Designing a minibinder against L-2,4-diaminobutyric acid acetyltransferase

The chosen site on this bacterial enzyme poses a mixed chemical problem. Aromatic side chains offer greasy surface, but acidic residues surround them, and a few polar and basic residues sit in between. A binder has to cover the aromatics with nonpolar groups while placing positive charge opposite the acids, all from the faces of a few short helices. The enzyme acetylates diaminobutyric acid on the bacterial route to the protective solute ectoine. All structures and binding outcomes described here come from computation; nothing has been measured at the bench.

Target sequence: MYITYRKPTPADGQAVYQLIQRCPPLDQNSLYCNLLQCRDFSDTSIIAQTEDGTIAGFISGYIPQSRPDTLFIWQVALSSEFRGQGIANTMLTELFRRDARLTHMETTISPSNQASRKLFTRFFKEHFTSVETKTLFKQGIHFNNDHEDEVLYLAGPAIRLDQQSA
Starting binder, 73 residues: MSPEEEVFRLAEEIEKRAREIDPEVAEHFSGPLRRLKKAFYDTDSPRTRRKLFRAYASWAEGLLAYVLRELAR

A model of the two together, with the target as the first chain:
């Protein structure tokens, strides 16, 4: 099965929205948010698409304005039908390789999200020299909100990805 | 007033100053800022709202840095 990896466009927003709806326990974004990611953040986002046009996966991200060497990964969505085939790994690799200035990757992960923790722990260990963690939001910040901690992972500097193929 | 609303207001003031300096640079930032703010209010997910605000703050910080750099010239 061939998978094409490409930038999203606004035309992809509806399909991305529907993909994420089928990926519990991912946070559901509004359609507007997905359209924004496909338009304004297309250069830092990626779609995995099958030959028949099915959207198998989507990653949204951005490069922080004050840290142009860092790619922040916003969300990773992968259809359950396509898990276990290295598609998420390929999406991350291709996205990071788009901009030679990138040396770090960053994301936030809730401790209870085991799928994301596994993906990023393995990806960071394979492609980056170190990983730092920092708790950004502590439980109890919102009196009426029983919300678990949110942890920032910052990986870098990158082990050059093209170096492994040479 | 929430801290997020204060940041939105300040970013609008910075956008005005940036537009006086270079309208093309200002537009590069103001489009995404406006759309990020709209997305922030359009979601009912607290985690998504915080991630959108982080993106917004990053773009506002970049715009502020541009303005400060130009004013120092």
């Amino acid at each position: 099965m061939y998978i094409t990896y490409r930038k999203p466009t606004p035309a992809d927003g509806q399909a991305v929205y529907q993909l994420i709806q089928r990926c519990p326990p991912l946070d559901q974004n509004s359609l507007y948010c997905n359209l924004l990611q496909c338009r304004d953040f297309s250069d830092t986002s990626i779609i995995a698409q099958t030959e028949d046009g099915t959207i198998a996966g989507f990653i949204s991200g951005y490069i922080p304005q004050s840290r142009p060497d860092t790619l922040f990964i916003w969300q990773v969505a992968l259809s359950s039908e396509f898990r276990g085939q290295g598609i998420a790994n390929t999406m991350l690799t291709e996205l990071f390789r788009r901009d030679a200035r990138l040396t770090h990757m960053e994301t936030t992960i809730s401790p209870s999200n085991q799928a994301s923790r596994k993906l990023f722990t393995r990806f960071f260990k394979e492609h980056f020299t170190s990983v730092e963690t920092k708790t950004l939001f502590k439980q109890g910040i919102h009196f009426n909100n029983d919300h678990e901690d949110e942890v920032l992972y910052l990986a870098g500097p990158a082990i050059r990805l093209d170096q492994q193929s040479a | 007033m929430s801290p997020e609303e204060e940041v939105f207001r300040l970013a609008e003031e910075i956008e005005k100053r940036a537009r006086e300096i270079d309208p093309e640079v200002a537009e590069h930032f103001s489009g995404p800022l406006r759309r990020l703010k709209k997305a922030f209010y359009d979601t009912d997910s607290p985690r998504t709202r915080r991630k959108l605000f982080r993106a917004y703050a990053s773009w506002a910080e970049g715009l502020l840095a541009y303005v400060l750099r130009e004013l120092a010239r």

In the starting model, helices 2 and 3 of the binder make the interface. On helix 2, binder Arg35 pairs with target Asp40, while binder Leu36, Lys38 and Ala39 cover target Tyr32, Leu36 and Phe41. On helix 3, binder Arg47 and Arg50 form salt bridges with target Asp27 and Glu150, and binder Leu52, Ala55 and Trp59 lie over target Cys33, Phe41, Tyr62 and Trp74.

The first design combines K38F, R47T, R54F and G62Y. Binder Lys38 rests on target Tyr32, Arg47 holds the salt bridge to target Asp27 and a hydrogen bond to target Ser110, and Arg54 and Gly62 make only slight contact. Computed binding goes down sharply, so the start remains the best design so far. Phe38 still covers target Tyr32 and Tyr62 reaches target Gln65, but Thr47 loses the salt bridge and Phe54 gains little. The lost charge pairing probably contributes, though four substitutions together cannot be separated.

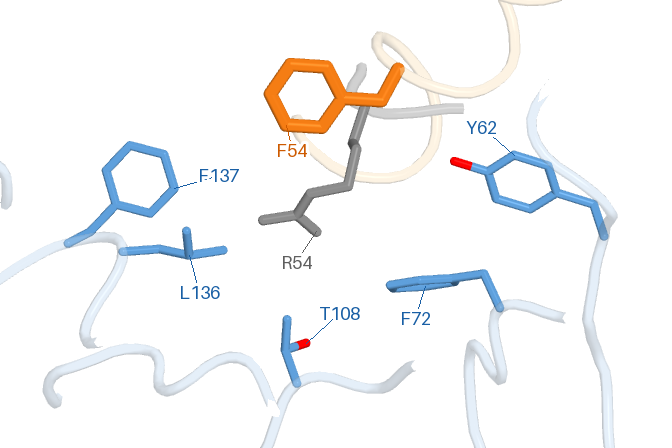
Close-up of R54F, with the old side chain gray, the new one orange, and target residues Tyr62, Phe72, Thr108, Leu136 and Phe137 blue. Dashes in these pictures mark polar contacts in a single prediction; the text goes by what most predictions agree on, which may be fewer bonds.

T48Q changes a helix 3 residue whose threonine hydrogen-bonds to target Asn29. This single substitution is predicted to improve binding, and it is carried forward. Gln48 keeps the bond to target Asn29, adds one to target Trp74 and lies against target Asp27, while binder Asp42 gives up a hydrogen bond to target Ser30. The likely reason is reach: glutamine is a longer polar side chain.

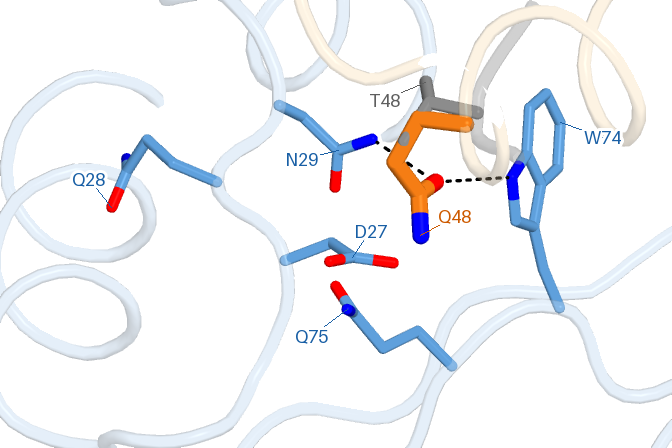
Close-up of T48Q, with target residues Asp27, Gln28, Asn29, Trp74 and Gln75.

D42E lengthens an acidic side chain near the end of helix 2, where binder Asp42 now only grazes target Ser30 and Tyr32. Computed binding hardly moves, and Asp42 stays. Glu42 makes fuller contact with target Tyr32, but the charge is the same and the added contact seems to count for little.

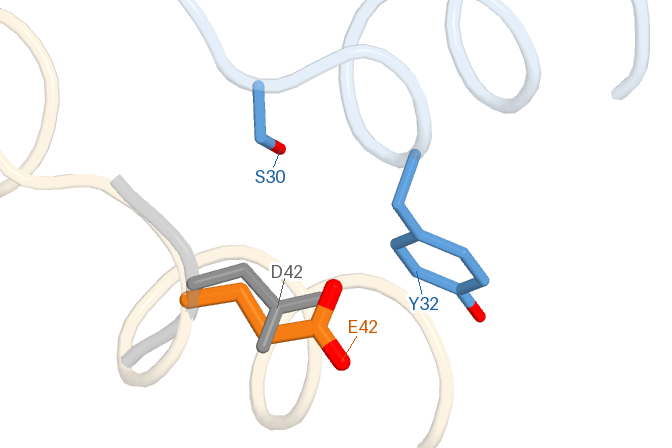
Close-up of D42E, with target residues Ser30 and Tyr32.

A55V alters the middle of helix 3, where binder Ala55 sits against target Tyr62 and Trp74. Computed binding goes up, and Val55 joins the best design so far. It keeps both aromatic neighbors and adds target Phe41, although binder Arg54 loses a salt bridge to target Glu106. A somewhat larger nonpolar side chain plausibly fills this aromatic pocket better.

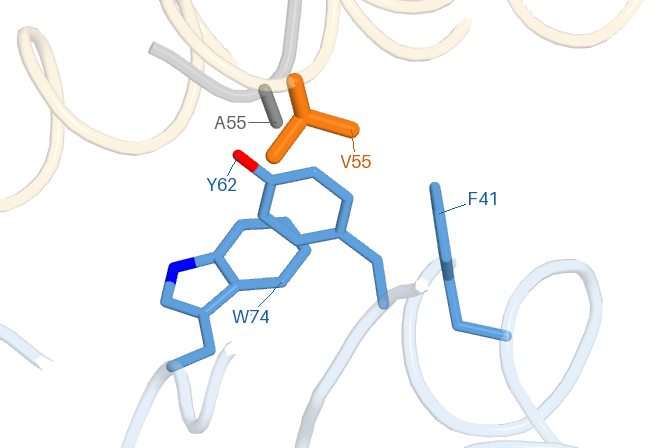
Close-up of A55V, with target residues Phe41, Tyr62 and Trp74.

Another design brings together R35V, R50H, K51M and G62S. Binder Arg35 pairs with target Asp40, Arg50 with target Glu150, and Lys51 hydrogen-bonds to the backbone of target Trp74; Gly62 is marginal. The combination is predicted to impair binding severely and is dropped. Val35 touches only target Leu36, His50 shifts to target Phe137 and Phe143, Met51 keeps just its packing on target Trp74, and Ser62 gains contact with target Gln65. Losing positive charge beside acidic residues is a reasonable suspect, but no one substitution can be blamed.

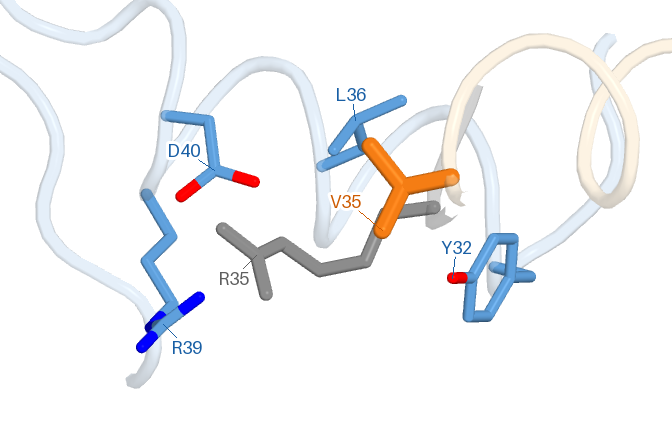
Close-up of R35V, with target residues Tyr32, Leu36, Arg39 and Asp40.

A39L enlarges a small helix 2 residue that lies against target Tyr32 and Cys33. Computed binding falls steeply, so Ala39 is kept. Leu39 touches the same two residues, yet contacts elsewhere disappear: binder Arg47 with target Asp27, Gln48 with target Asn29, and the Lys51 hydrogen bond to the target Trp74 backbone. Probably the bulkier side chain does not fit here without disturbing its neighbors.

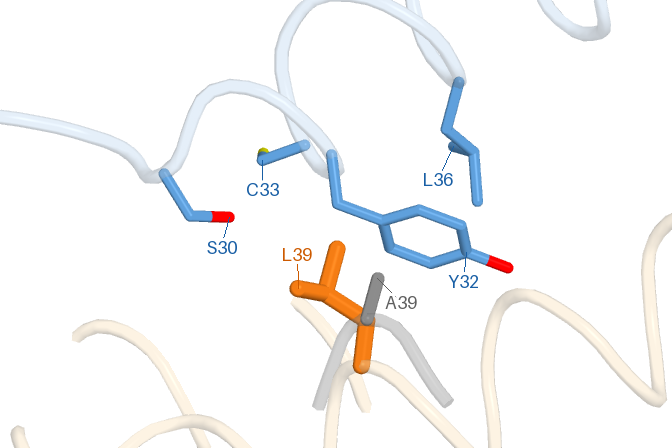
Close-up of A39L, with target residues Tyr32, Cys33, Ser30 and Leu36.

Y66F removes a hydroxyl group far along helix 3, where binder Tyr66 has no lasting contact with the target. Computed binding is essentially unchanged, and Tyr66 stays. Phe66 makes no lasting contact either, which fits the flat result.

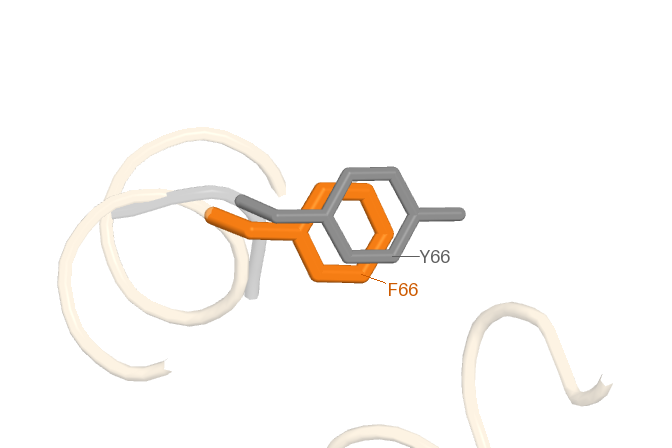
Close-up of Y66F, where no target residue is close enough to be drawn.

L36V, R47Y, R50V and E61N are tested together. Binder Leu36 covers target Leu36 and Phe41; Arg47 forms salt bridges with target Asp27, Glu148 and Glu150; Arg50 also pairs with target Glu150; Glu61 only brushes target Ser66. This design is predicted to bind much less well, and the best design so far stands. Val36 keeps only target Phe41, Tyr47 and Val50 retain some packing but no salt bridges, and Asn61 makes no steady contact. Removing two positive charges from an acidic patch likely hurts, though the share of each substitution is unknown.

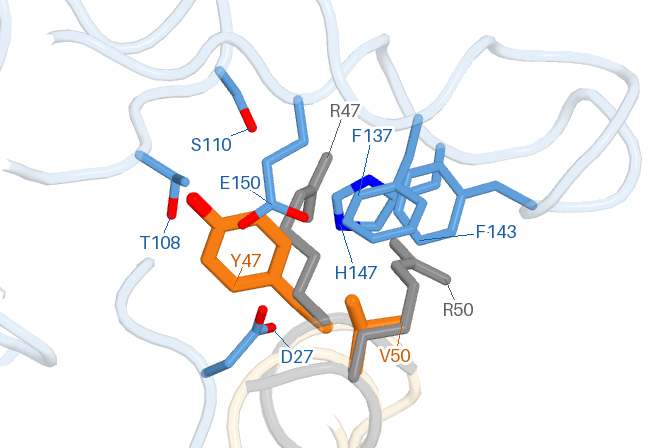
Close-up of R47Y and R50V, with target residues Asp27, Thr108, Ser110, Phe137, Phe143, His147, Glu148 and Glu150.

S30A sits early in helix 2, where binder Ser30 has no stable target contact. The model sees no real difference, and Ser30 remains. Ala30 is equally uninvolved; binder Arg35 loses its packing on target Tyr32, without visible cost.

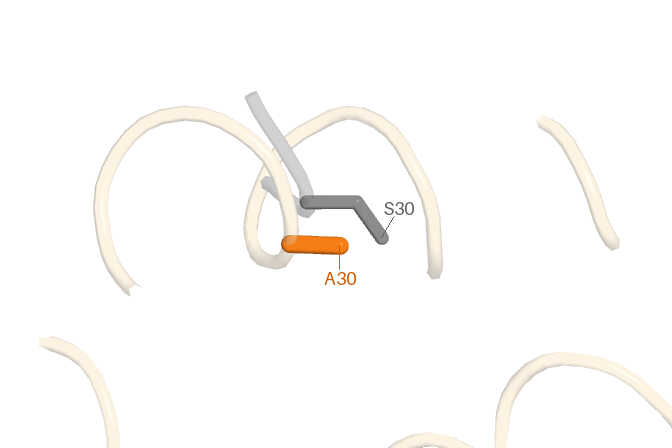
Close-up of S30A, where no target residue is close enough to be drawn.

D42E returns, this time with Val55 present. Binder Asp42 again lies only loosely near target Ser30 and Tyr32. Again computed binding stays level, and Asp42 is retained. Glu42 settles on target Tyr32 as before, and binder Arg54 now contacts target Phe72. With the charge conserved, either acid appears acceptable.

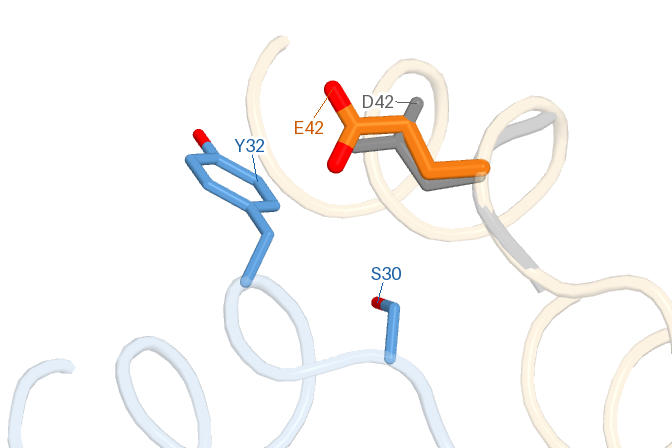
Close-up of D42E in the Val55 background, with target residues Ser30 and Tyr32.

P32A replaces a helix 2 proline that makes slight contact with target Asp40. Computed binding is much the same, and Pro32 stays. Ala32 touches target Asp40 just as lightly, so one small nonpolar residue seems to do the work of the other.

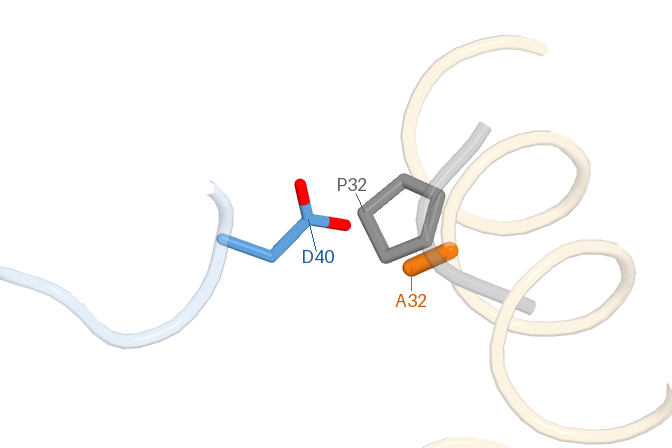
Close-up of P32A, with target residue Asp40.

Q48T restores the original threonine at a position where binder Gln48 contacts target Asp27 and hydrogen-bonds to target Asn29 and Trp74. It is predicted to impair binding, so Gln48 is kept. Thr48 retains only the bond to target Asn29, while binder Asp42 regains its bond to target Ser30. Seen from both directions, the longer amide side chain probably earns its place through added contacts.

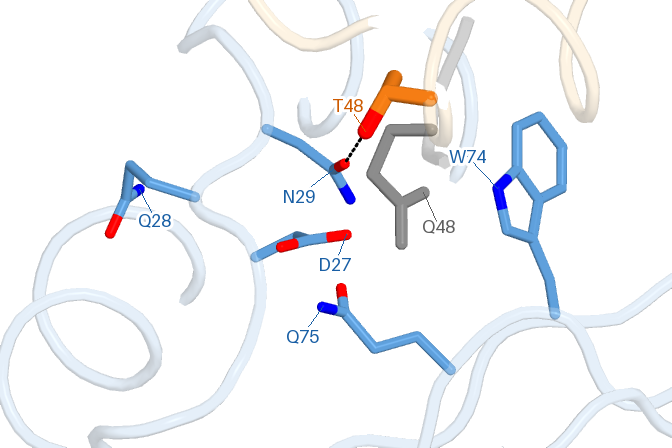
Close-up of Q48T, with target residues Asp27, Gln28, Asn29, Trp74 and Gln75.

P3Y, F29Y, P32L and W59Y come as a set. Binder Pro3 is away from the target, Phe29 grazes target Gln65, Pro32 grazes target Asp40, and Trp59 covers target Phe41, Tyr62 and Gln65. Computed binding improves, and all four are carried forward. Tyr29 hydrogen-bonds to target Gln65, Leu32 reaches target Asp40 and Phe41, Tyr59 keeps target Phe41 and Gln65 but not Tyr62, and Tyr3 stays uninvolved. The new polar and nonpolar contacts may both help; the set does not show which matters.

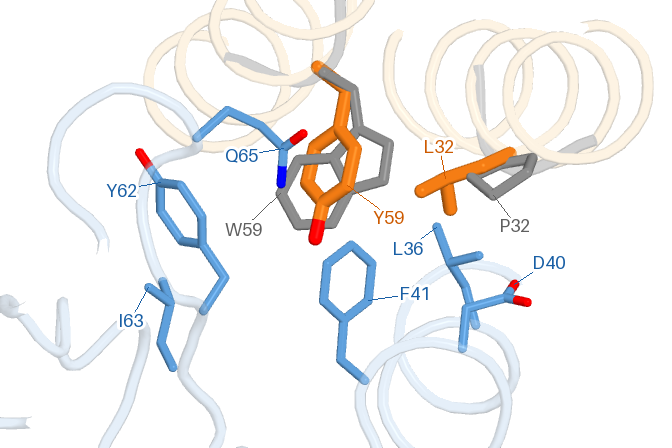
Close-up of W59Y and P32L, with target residues Leu36, Asp40, Phe41, Tyr62, Ile63 and Gln65.

R54K swaps one basic residue for another on helix 3, where binder Arg54 has light contact with target Tyr62, Phe72, Thr108 and Leu136. Computed binding shows no clear change, and Arg54 stays. Lys54 packs on target Phe72 but comes near the like charge of target Arg67. Keeping the positive charge may explain the even result.

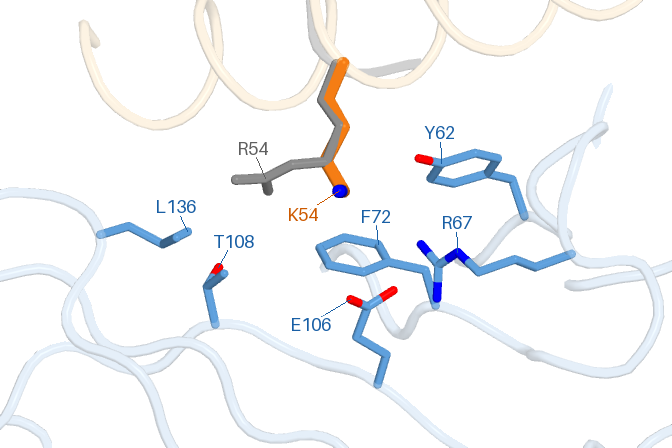
Close-up of R54K, with target residues Tyr62, Arg67, Phe72, Glu106, Thr108 and Leu136.

L32Y, A39P, D42A and E61D are combined next. Binder Leu32 covers target Asp40 and Phe41, Ala39 covers target Tyr32 and Cys33, and Asp42 and Glu61 touch the target only lightly. Computed binding drops by a large margin, and the set is rejected. Tyr32 keeps target Phe41 alone, Pro39 loses target Cys33, Ala42 stays near target Ser30, and Asp61 has no steady contact. Proline within a helix may strain it, but the model does not isolate that effect.

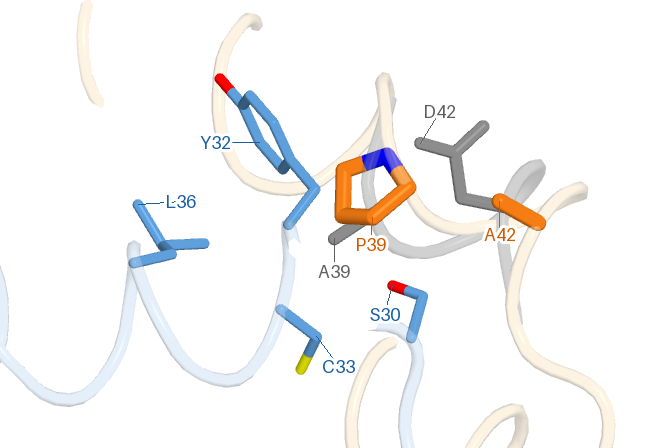
Close-up of A39P and D42A, with target residues Ser30, Tyr32, Cys33 and Leu36.

K51Y trades a lysine that packs on target Trp74 and hydrogen-bonds to its backbone. Computed binding is nearly identical, so Lys51 remains. Tyr51 gives up that bond but forms one with target Thr108 and packs on target Phe72, Trp74 and Thr108. The aromatic and polar contacts gained plausibly offset what is lost.

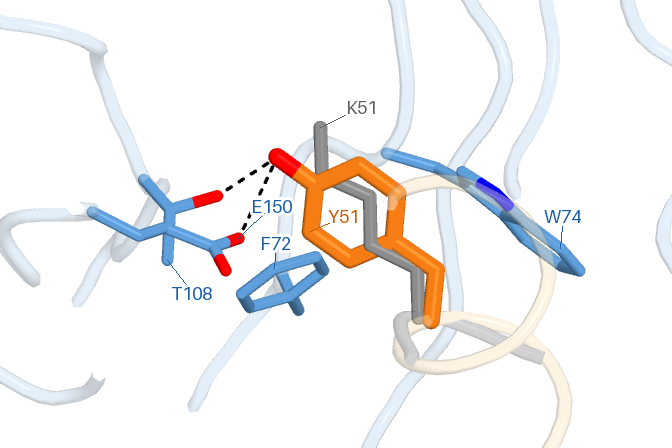
Close-up of K51Y, with target residues Phe72, Trp74, Thr108 and Glu150.

Y29K, L52A, S58K and G62A are made at once. Binder Tyr29 hydrogen-bonds to target Gln65, Leu52 packs on target Cys33 and Trp74, Ser58 hydrogen-bonds to the backbone of target Gln65, and Gly62 is marginal. Predicted binding worsens greatly, and none is adopted. Lys29 and Ala52 hardly engage the target, Lys58 moves onto target Tyr62, and Ala62 contacts target Gln65. Lost nonpolar cover and lost hydrogen bonds could both contribute, and the set cannot divide the cost.

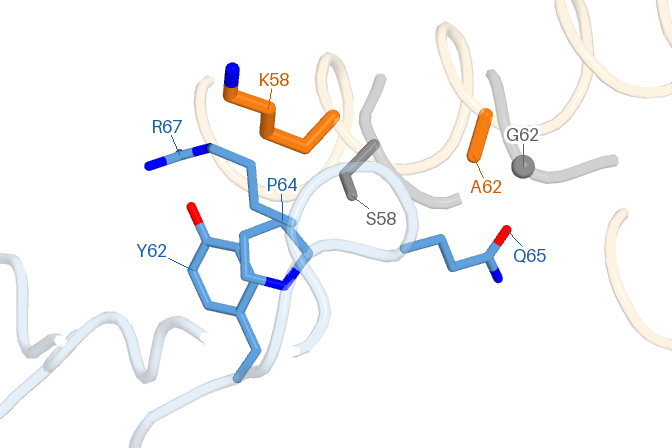
Close-up of S58K and G62A, with target residues Tyr62, Pro64, Gln65 and Arg67.

The overall best is therefore the start plus T48Q, A55V, P3Y, F29Y, P32L and W59Y, with a large predicted gain over the start and a confidently modelled interface.

Final binder: MSYEEEVFRLAEEIEKRAREIDPEVAEHYSGLLRRLKKAFYDTDSPRQRRKLFRVYASYAEGLLAYVLRELAR

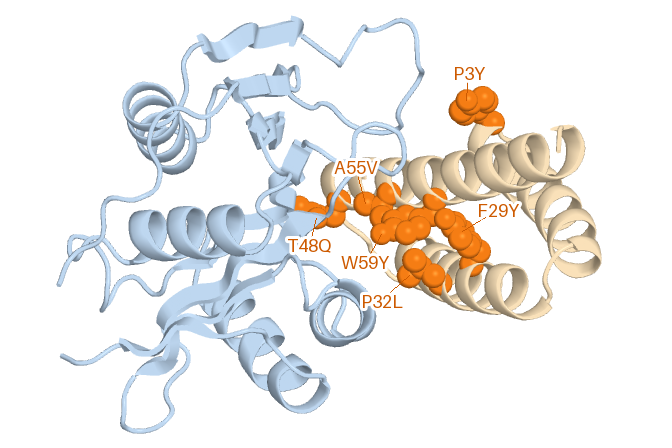
The whole final complex, target pale blue and binder pale orange, with the side chains that differ from the start as orange spheres.

What the predictions favor is a nonpolar core with basic and polar residues around it. The clearest lessons come from single substitutions: Gln at binder position 48 outdoes Thr beside target Asp27, Asn29 and Trp74; Val at 55 outdoes Ala among target Phe41, Tyr62 and Trp74; and Ala at 39 should not grow to Leu against target Tyr32 and Cys33. Arg at 35, 47 and 50 faces target Asp40, Asp27 and Glu150, and every design that removes these charges fares much worse, though always alongside other changes. Leu at 36 and 52 is likewise best kept as nonpolar cover, with the same caution. Tyr at 29 and 59 and Leu at 32 belong to a favorable set whose parts are untested alone. Position 42 accepts Asp or Glu, 51 accepts Lys or Tyr, and 54 accepts Arg or Lys, while 30 and 66 tolerate the small changes tried. The main things to avoid are stripping positive charge from the acidic patch, crowding position 39, and trimming the nonpolar side chains that cover the aromatics.